The binder covers a surface of the thiol:disulfide interchange protein TlpA from Oceanibacterium hippocampi that is built mostly of loops, with aromatic side chains, exposed backbone and several arginines.

Target sequence: MAGSIFPAGADGGTPPLSGDMANFNVSAELKPVPDIAFEALDGTTLSLRAFRGKLLLVNFWATWCGPCRQEMPELDALQAEFGSDRFEVLAIGQDIGGMEKVTGFFADYGIRHLRPLNDRRSASGRSLGVFGLPTTLLIDDEGREIGRLVGPAAWHGPAAKALIRHYLDAAVKT

Starting design, an 81-residue minibinder: SLSPEERRRFRTQWMRDHVRYIVQRLRVAREEAGPDGDAEEFRRDVARFLAFLRRRFGSPEERDVYEELRRRFLRAAAALQ

Folding the sequences together gives this model.
């Protein structure tokens, strides 16, 4: 029997949604996300607009959030492997205790590749419809939401990498 | 991989984390808005979270924990009005 073993992949366009990525909800329509603001390590304010040109994996988390803590090493490893002028993981803390909470966690957990980012107002997810932590959005290089996943995931696993690579390859072609 | 007991503890903690995040967010927004804040917008945010919470965590297996956390959330939200 010489039939195709990848019939869904042959249809093109559709992202691979296996394993942990089965819960990734692809947006029905690409819509610009509202700009949101957050603090960088040096005390400056950044916003998502500053990252136009990159595919972004935007993660909302907090140091007190158990499932968030479990996935942070995976996000750090993803940043280490895929970080470039075309891709970045933005893990935006929601710690009202401030940046010291984030950097303390990074030191304790050996996080070396993610930027320390925090929103001490714990408010940046509101305009994006984020209702729980962790929540992770994939945002294209024009600031439009591709989709999101509510809950933790193996972000350095083969399913997550396949999803990220799919959209990186799509961006290069256009 | 997680045992069944570990999975239940993880999910219960995750439900608690959802409530904590939203209550924290509501408290900060209320403090920043002050007495002139938009009460209808606050009520809509509460309603949206309740719908999300029911949809995400309202399964029969988790009913008791879900209802406890729902009540805690509503008490916290009422105190912020």
């Amino acid at each position: 029997m010489a039939g195709s073993i990848f019939p869904a992949g042959a249809d093109g366009g559709t992202p691979p949604l296996s394993g942990d990525m089965a819960n990734f909800n692809v947006s029905a329509e690409l819509k610009p996300v509202p700009d949101i603001a957050f603090e960088a390590l040096d005390g400056t304010t950044l916003s998502l607009r500053a990252f136009r040109g990159k595919l972004l994996l935007v993660n909302f988390w907090a140091t007190w959030c158990g499932p968030c803590r479990q996935e942070m090493p995976e996000l750090d490893a993803l940043q280490a492997e895929f970080g470039s002028d075309r891709f970045e993981v933005l893990a935006i803390g929601q710690d009202i205790g401030g940046m010291e909470k984030v950097t303390g966690f990074f030191a304790d957990y050996g996080i070396r590749h993610l930027r320390p980012l925090n929103d001490r107002r714990s408010a940046s997810g509101r305009s994006l419809g984020v209702f729980g932590l962790p929540t992770t959005l994939l945002i294209d290089d024009e600031g439009r939401e591709i989709g999101r996943l509510v809950g933790p995931a193996a972000w350095h696993g083969p399913a997550a990498k396949a999803l990220i690579r799919h959209y990186l390859d799509a961006a290069v072609k256009t | 991989s997680l045992s069944p007991e570990e999975r239940r503890r993880f999910r219960t903690q995750w439900m608690r984390d959802h409530v904590r995040y939203i209550v924290q967010r509501l408290r900060v927004a209320r403090e920043e808005a002050g007495p002139d804040g938009d009460a209808e917008e606050f009520r809509r945010d509460v309603a949206r979270f309740l719908a999300f919470l029911r949809r995400r965590f309202g399964s029969p297996e988790e009913r008791d924990v879900y209802e406890e956390l729902r009540r805690r959330f509503l008490r916290a939200a009422a105190a912020l009005q």

The binder's first helix runs from target Pro67 and Trp64 to Arg121, while its second lies beside target Arg126 and Phe131. All structures here are computed, so every effect on binding is a prediction rather than a measurement. Each mutant is made from, and compared with, the best design so far, called the incumbent.

## Mutant 1

Problem: What do Asp17Arg, Gln24Leu and Arg25His do together in the first helix?

Solution: Predicted binding is far weaker, and the starting design stays. The original residues touch target Trp64, Ile96 and Ser122 and hydrogen-bond to the backbone of target Gln94 and Val130. The mutant cannot be placed reliably, and no single change can be blamed.

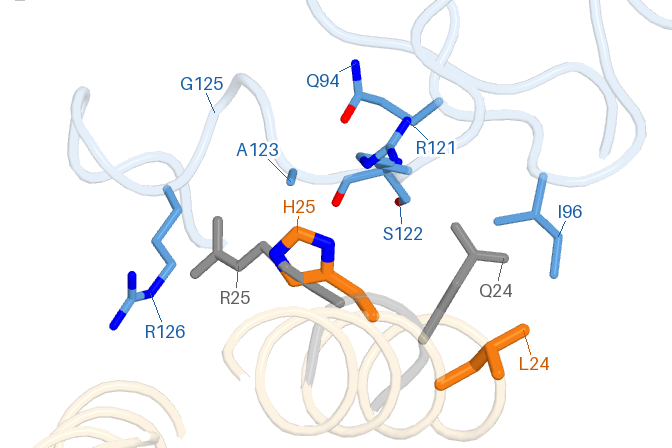
Arg25His and Gln24Leu, overlaid on the earlier pose near target Gln94, Ser122 and Arg126, with old side chains gray, new ones orange and target residues blue. Throughout, dashed lines are the polar contacts of just the one model drawn; the description keeps to bonds found in a majority of the models.

## Mutant 2

Problem: How does Gln24Leu fare alone?

Solution: It is computed to be unfavorable and is dropped. Glutamine hydrogen-bonds to target Ser122 and the Gln94 backbone while resting against Ile96. Leucine touches only target Trp64, and its nonpolar side chain probably cannot compensate for the lost bonds.

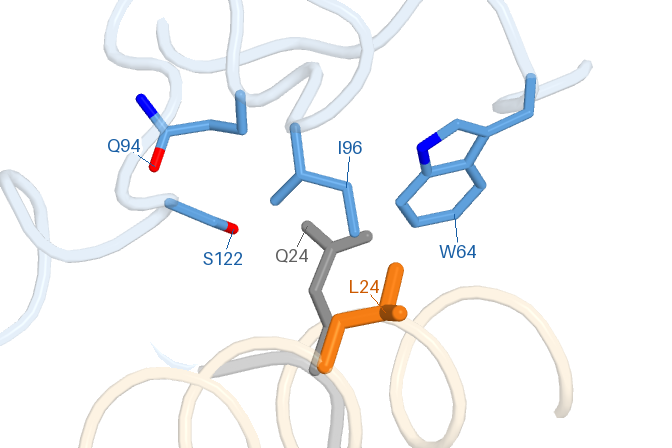
Gln24Leu beside target Trp64, Gln94, Ile96 and Ser122.

## Mutant 3

Problem: What follows from Arg48Leu in the second helix?

Solution: Predicted affinity is higher, making this the incumbent. Either side chain lies against target Phe131, so the contacts alone do not explain the gain. Removing a long, positive side chain near an arginine-rich surface may help.

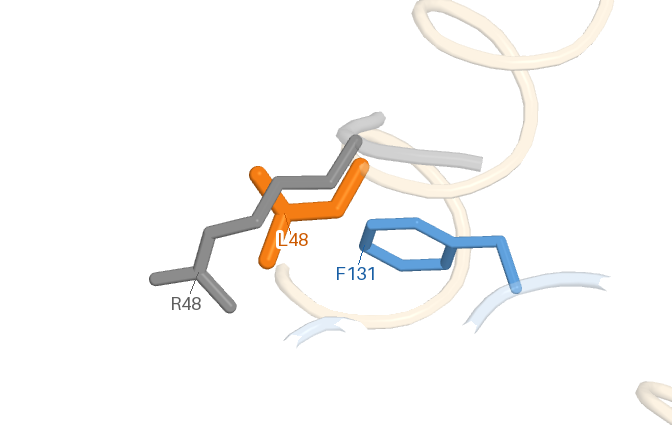
Arg48Leu beside target Phe131.

## Mutant 4

Problem: How do the first-helix changes Trp14Val, Asp17Leu and Arg25Phe affect binding?

Solution: They are predicted to be severely damaging and are discarded. The incumbent's residues hydrogen-bond to the target backbone at Leu133, Gly66 and Val130, respectively, and binder Trp14 also covers target Pro67. No dependable bound arrangement emerges, perhaps because the new side chains cannot form such bonds, though their individual effects are unresolved.

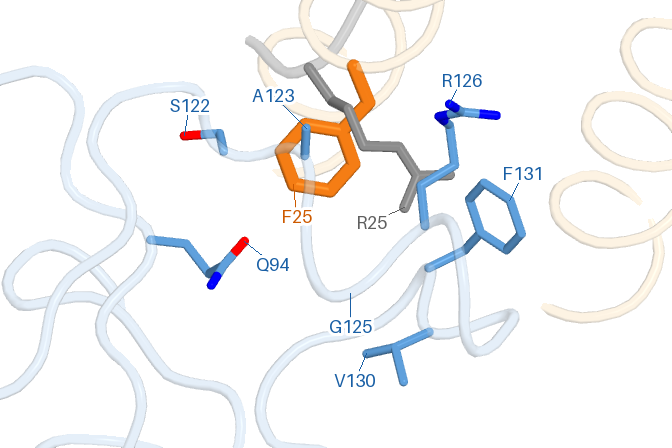
Arg25Phe near target Ser122, Arg126 and Val130.

## Mutant 5

Problem: What does Tyr21Trp do in the middle of the first helix?

Solution: It is predicted to be tolerated, with no clear gain, so Tyr21 stays. Tryptophan keeps contact with target Trp64, Gln94 and Leu133 and hydrogen-bonds to Ser122, while binder His18 gains a bond to the target Leu133 backbone. Binder Gln24 loses its hydrogen bonds, however, so gains and losses may cancel.

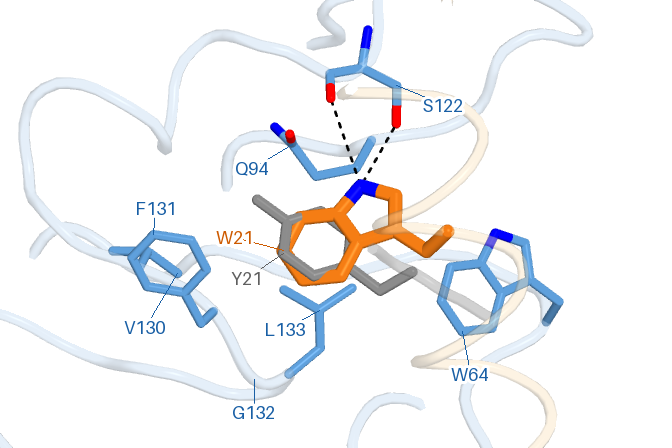
Tyr21Trp among target Trp64, Gln94, Ser122 and Leu133.

## Mutant 6

Problem: What is the effect of Gln24Lys?

Solution: The modelled interface deteriorates, and Gln24 is retained. Lysine still reaches target Ile96 but lacks the hydrogen bonds to Gln94 and Ser122, and new bonds from binder His18 and Tyr21 apparently do not compensate. As with leucine, the result suggests that glutamine's amide suits this spot.

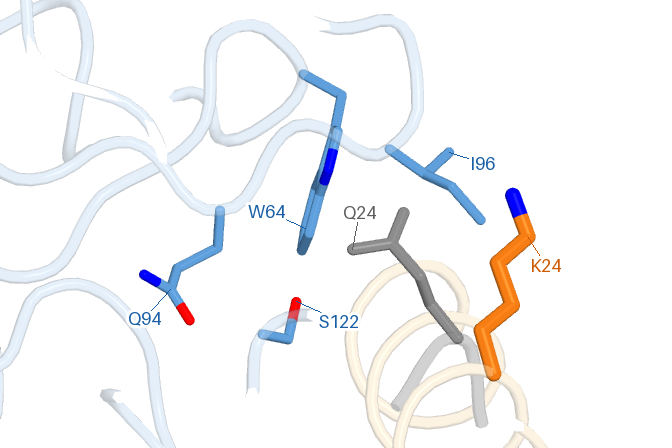
Gln24Lys near target Gln94, Ile96 and Ser122.

## Mutant 7

Problem: What happens when Arg25Asp reverses a charge in the first helix?

Solution: Predicted affinity is much lower, and the incumbent stands. Arginine stretches along target Ser122, Ala123 and Arg126 and hydrogen-bonds to the Val130 backbone. With aspartate, the binder finds no convincing placement. Reach and hydrogen-bond donation seem to matter more here than a charge opposite to the target's arginines.

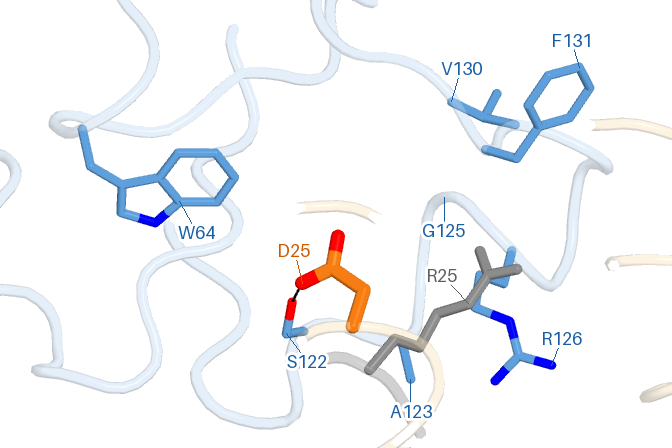
Arg25Asp near target Ser122, Ala123, Arg126 and Val130.

## Mutant 8

Problem: How does the design respond to Asp45Asn in the second helix?

Solution: The change is computed to be strongly unfavorable and is rejected. Aspartate forms a salt bridge with target Arg126, whereas the similarly sized but neutral asparagine makes no lasting contact. Binder Ile22 and Leu48 also lose target Phe131, suggesting that the charge helps seat the helices.

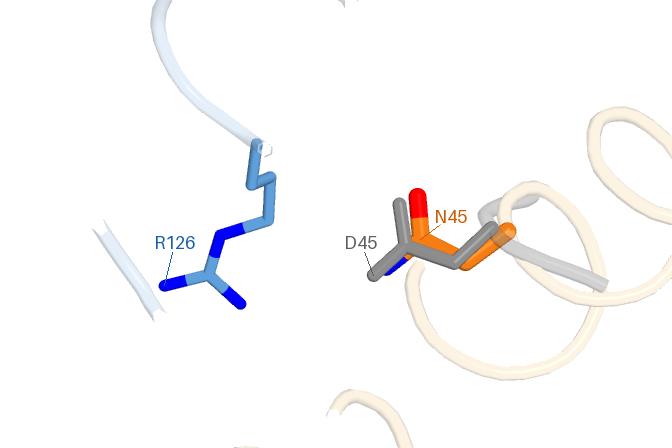
Asp45Asn beside target Arg126.

## Mutant 9

Problem: What comes of removing a side chain with Leu48Gly?

Solution: Predicted binding is stronger, and Gly48 is carried forward. Leucine rests on target Phe131, which glycine only grazes, while binder Asp45 now packs against target Arg126. Less bulk may let the second helix settle more favorably, even though binder Arg25 comes close to the like charge of target Arg126.

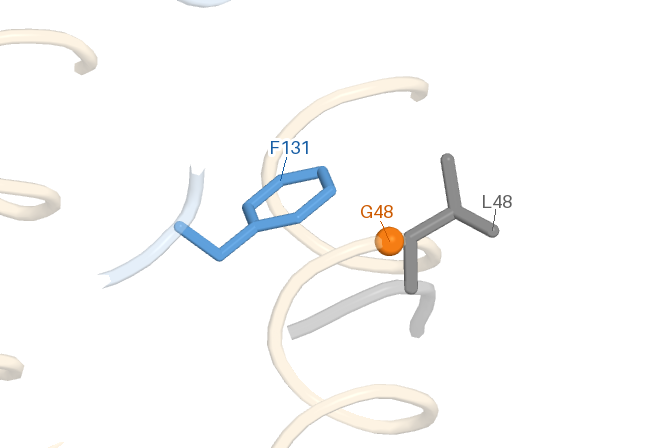
Leu48Gly beside target Phe131.

## Mutant 10

Problem: With Gly48 in place, what does Asp45Arg do?

Solution: The modelled interface deteriorates sharply, so Asp45 stays. The new arginine still touches target Arg126, but the salt bridge gives way to neighboring positive charges, and binder Glu41 stops packing there. Repulsion is a likely cause.

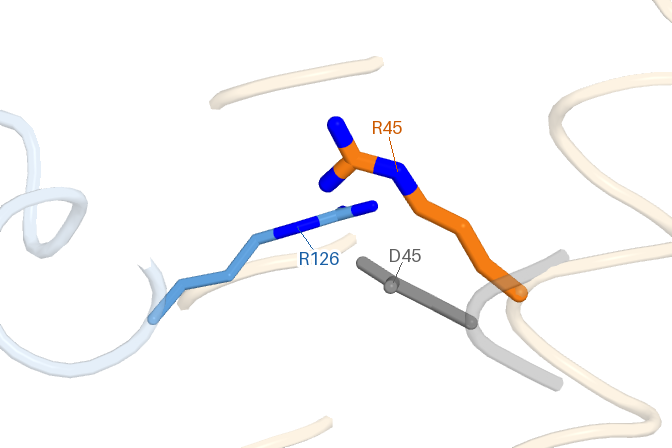
Asp45Arg beside target Arg126, with the old binder overlaid on the new pose.

## Mutant 11

Problem: What results from Trp14Tyr and Val28Phe in the first helix, combined with Phe49His in the second?

Solution: The combination is predicted to be advantageous and becomes the incumbent. Tyr14 preserves the contact with target Pro67 and the hydrogen bond to the Leu133 backbone, trading target Gly151 and Pro152 for Cys65. The larger Phe28 reaches target Ile96 as well as Arg121. His49 stays against target Phe131 and adds a hydrogen bond to its backbone, which a phenyl ring cannot make. Binder His18 also gains a bond to the target Leu133 backbone. Any of the changes could contribute, since none is tested alone.

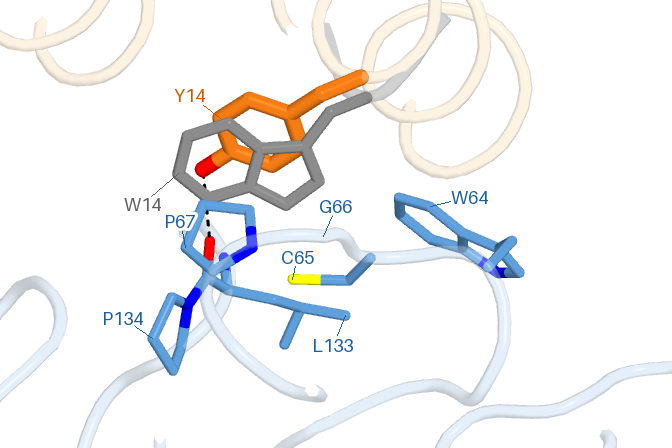
Trp14Tyr near target Cys65, Pro67 and Leu133, with the old binder overlaid on the new pose.

## Mutant 12

Problem: How does Tyr21Leu compare with the incumbent?

Solution: Its predicted affinity is far lower, and it is set aside. Tyrosine sits among target Trp64, Gln94 and Leu133, whereas the leucine mutant has no trustworthy bound position. Since tryptophan is tolerated in mutant 5, this site probably needs a broad aromatic ring.

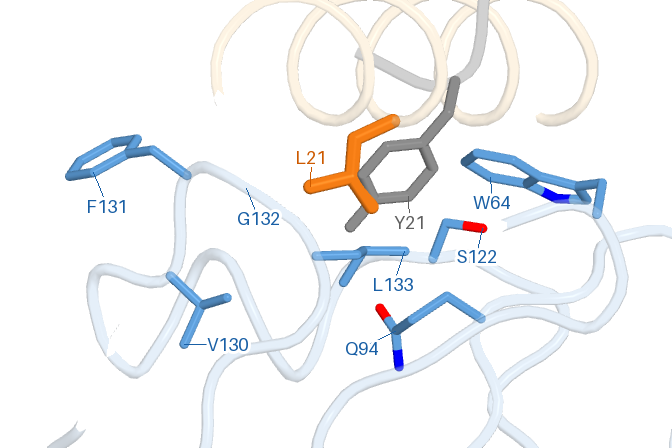
Tyr21Leu among target Trp64, Gln94 and Leu133.

## Mutant 13

Problem: What is the joint effect of Tyr21Trp, Asp45Arg and the loop change Ser59Ala?

Solution: Predicted binding is weaker, and none is kept. Trp21 retains tyrosine's partners, adding target Gly132 and a hydrogen bond to Ser122. Arg45 presses a positive charge against target Arg126, which Asp45 only brushes in this incumbent. Neither residue at position 59 holds any contact with the target. Repulsion may outweigh the added packing.

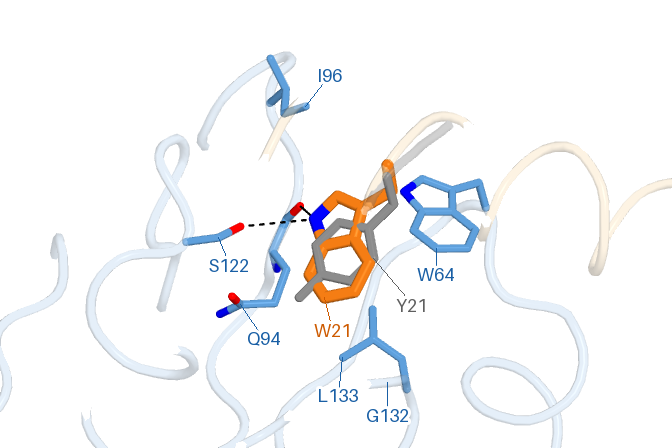
Tyr21Trp among target Trp64, Gln94, Ser122, Gly132 and Leu133.

## Mutant 14

Problem: What does Asp45Arg do alone in this incumbent?

Solution: It is predicted to be highly damaging and is not adopted. Like the aspartate, arginine hardly meets target Arg126, but the binder shifts. Its Tyr14 loses target Cys65 and the Leu133 backbone bond, while its Asp17 gains a bond to the target Gly66 backbone. The shift may relieve repulsion, and the milder loss in mutant 13 suggests that the accompanying changes there cushion the effect.

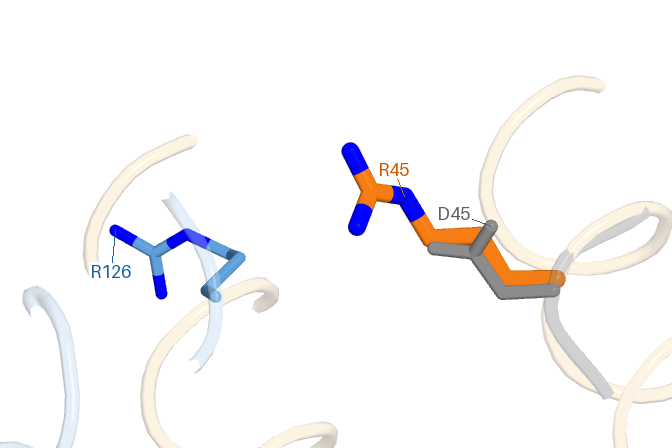
Asp45Arg and target Arg126, with the old binder superimposed on the new pose.

## Mutant 15

Problem: How do His18Trp, Arg25Met and Phe28Arg act together in the first helix?

Solution: They are computed to be very unfavorable, leaving the incumbent in place. His18 and Arg25 hydrogen-bond to the target backbone at Leu133 and Val130, and Phe28 leans on target Ile96 and Arg121. The mutant's placement is too uncertain to assign contacts. Crowding at 18, a lost bond at 25 and repulsion at 28 are all plausible causes.

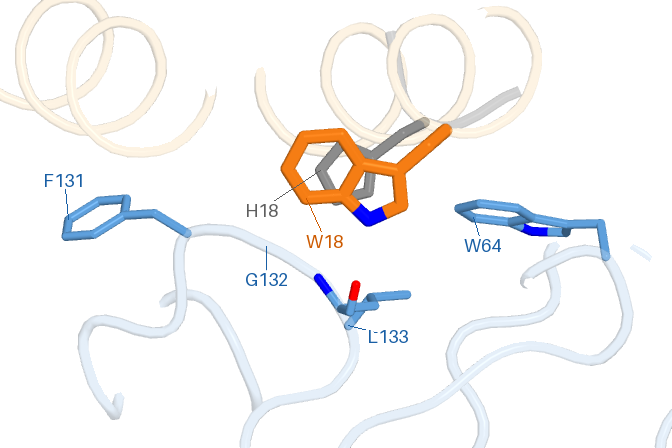
His18Trp, overlaid on the earlier pose near target Trp64, Gly132 and Leu133.

## What the target wants

The best design is mutant 11, which carries Trp14Tyr, Val28Phe, Arg48Gly and Phe49His relative to the start. Its predicted binding is far stronger than the starting design's, and its interface is modelled with confidence.

Final sequence: SLSPEERRRFRTQYMRDHVRYIVQRLRFAREEAGPDGDAEEFRRDVAGHLAFLRRRFGSPEERDVYEELRRRFLRAAAALQ

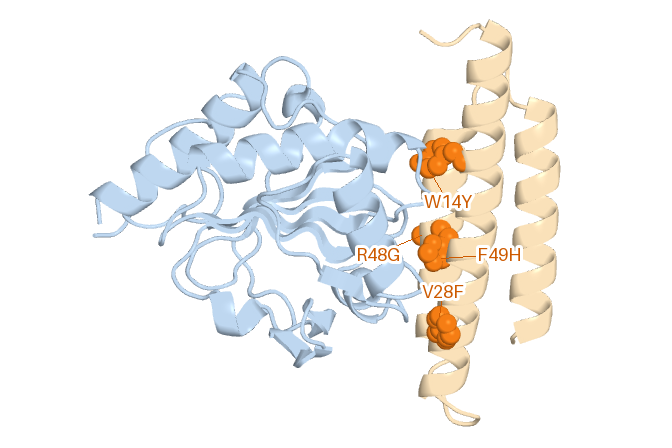
The final complex, with the target pale blue, the binder pale orange and side chains that differ from the start as orange spheres.

The predictions favor a first helix that combines aromatic packing with hydrogen bonds to exposed target backbone. Binder Tyr14 and His18 bond to target Leu133, binder Arg25 bonds to target Val130, and a large aromatic at position 21 meets target Trp64. Farther along, binder Phe28 covers target Ile96 and Arg121, while binder Glu31 and Glu32 form salt bridges with that arginine. Glutamine is preferred at 24, although in the final model it only touches target Ile96.

On the second helix, the favored design places His49 and Phe52 against target Phe131, with glycine at 48 and aspartate at 45, despite that aspartate's slight final contact. The predictions argue against leucine at 21, leucine or lysine at 24, aspartate at 25, and neutralizing or reversing the negative charge at 45.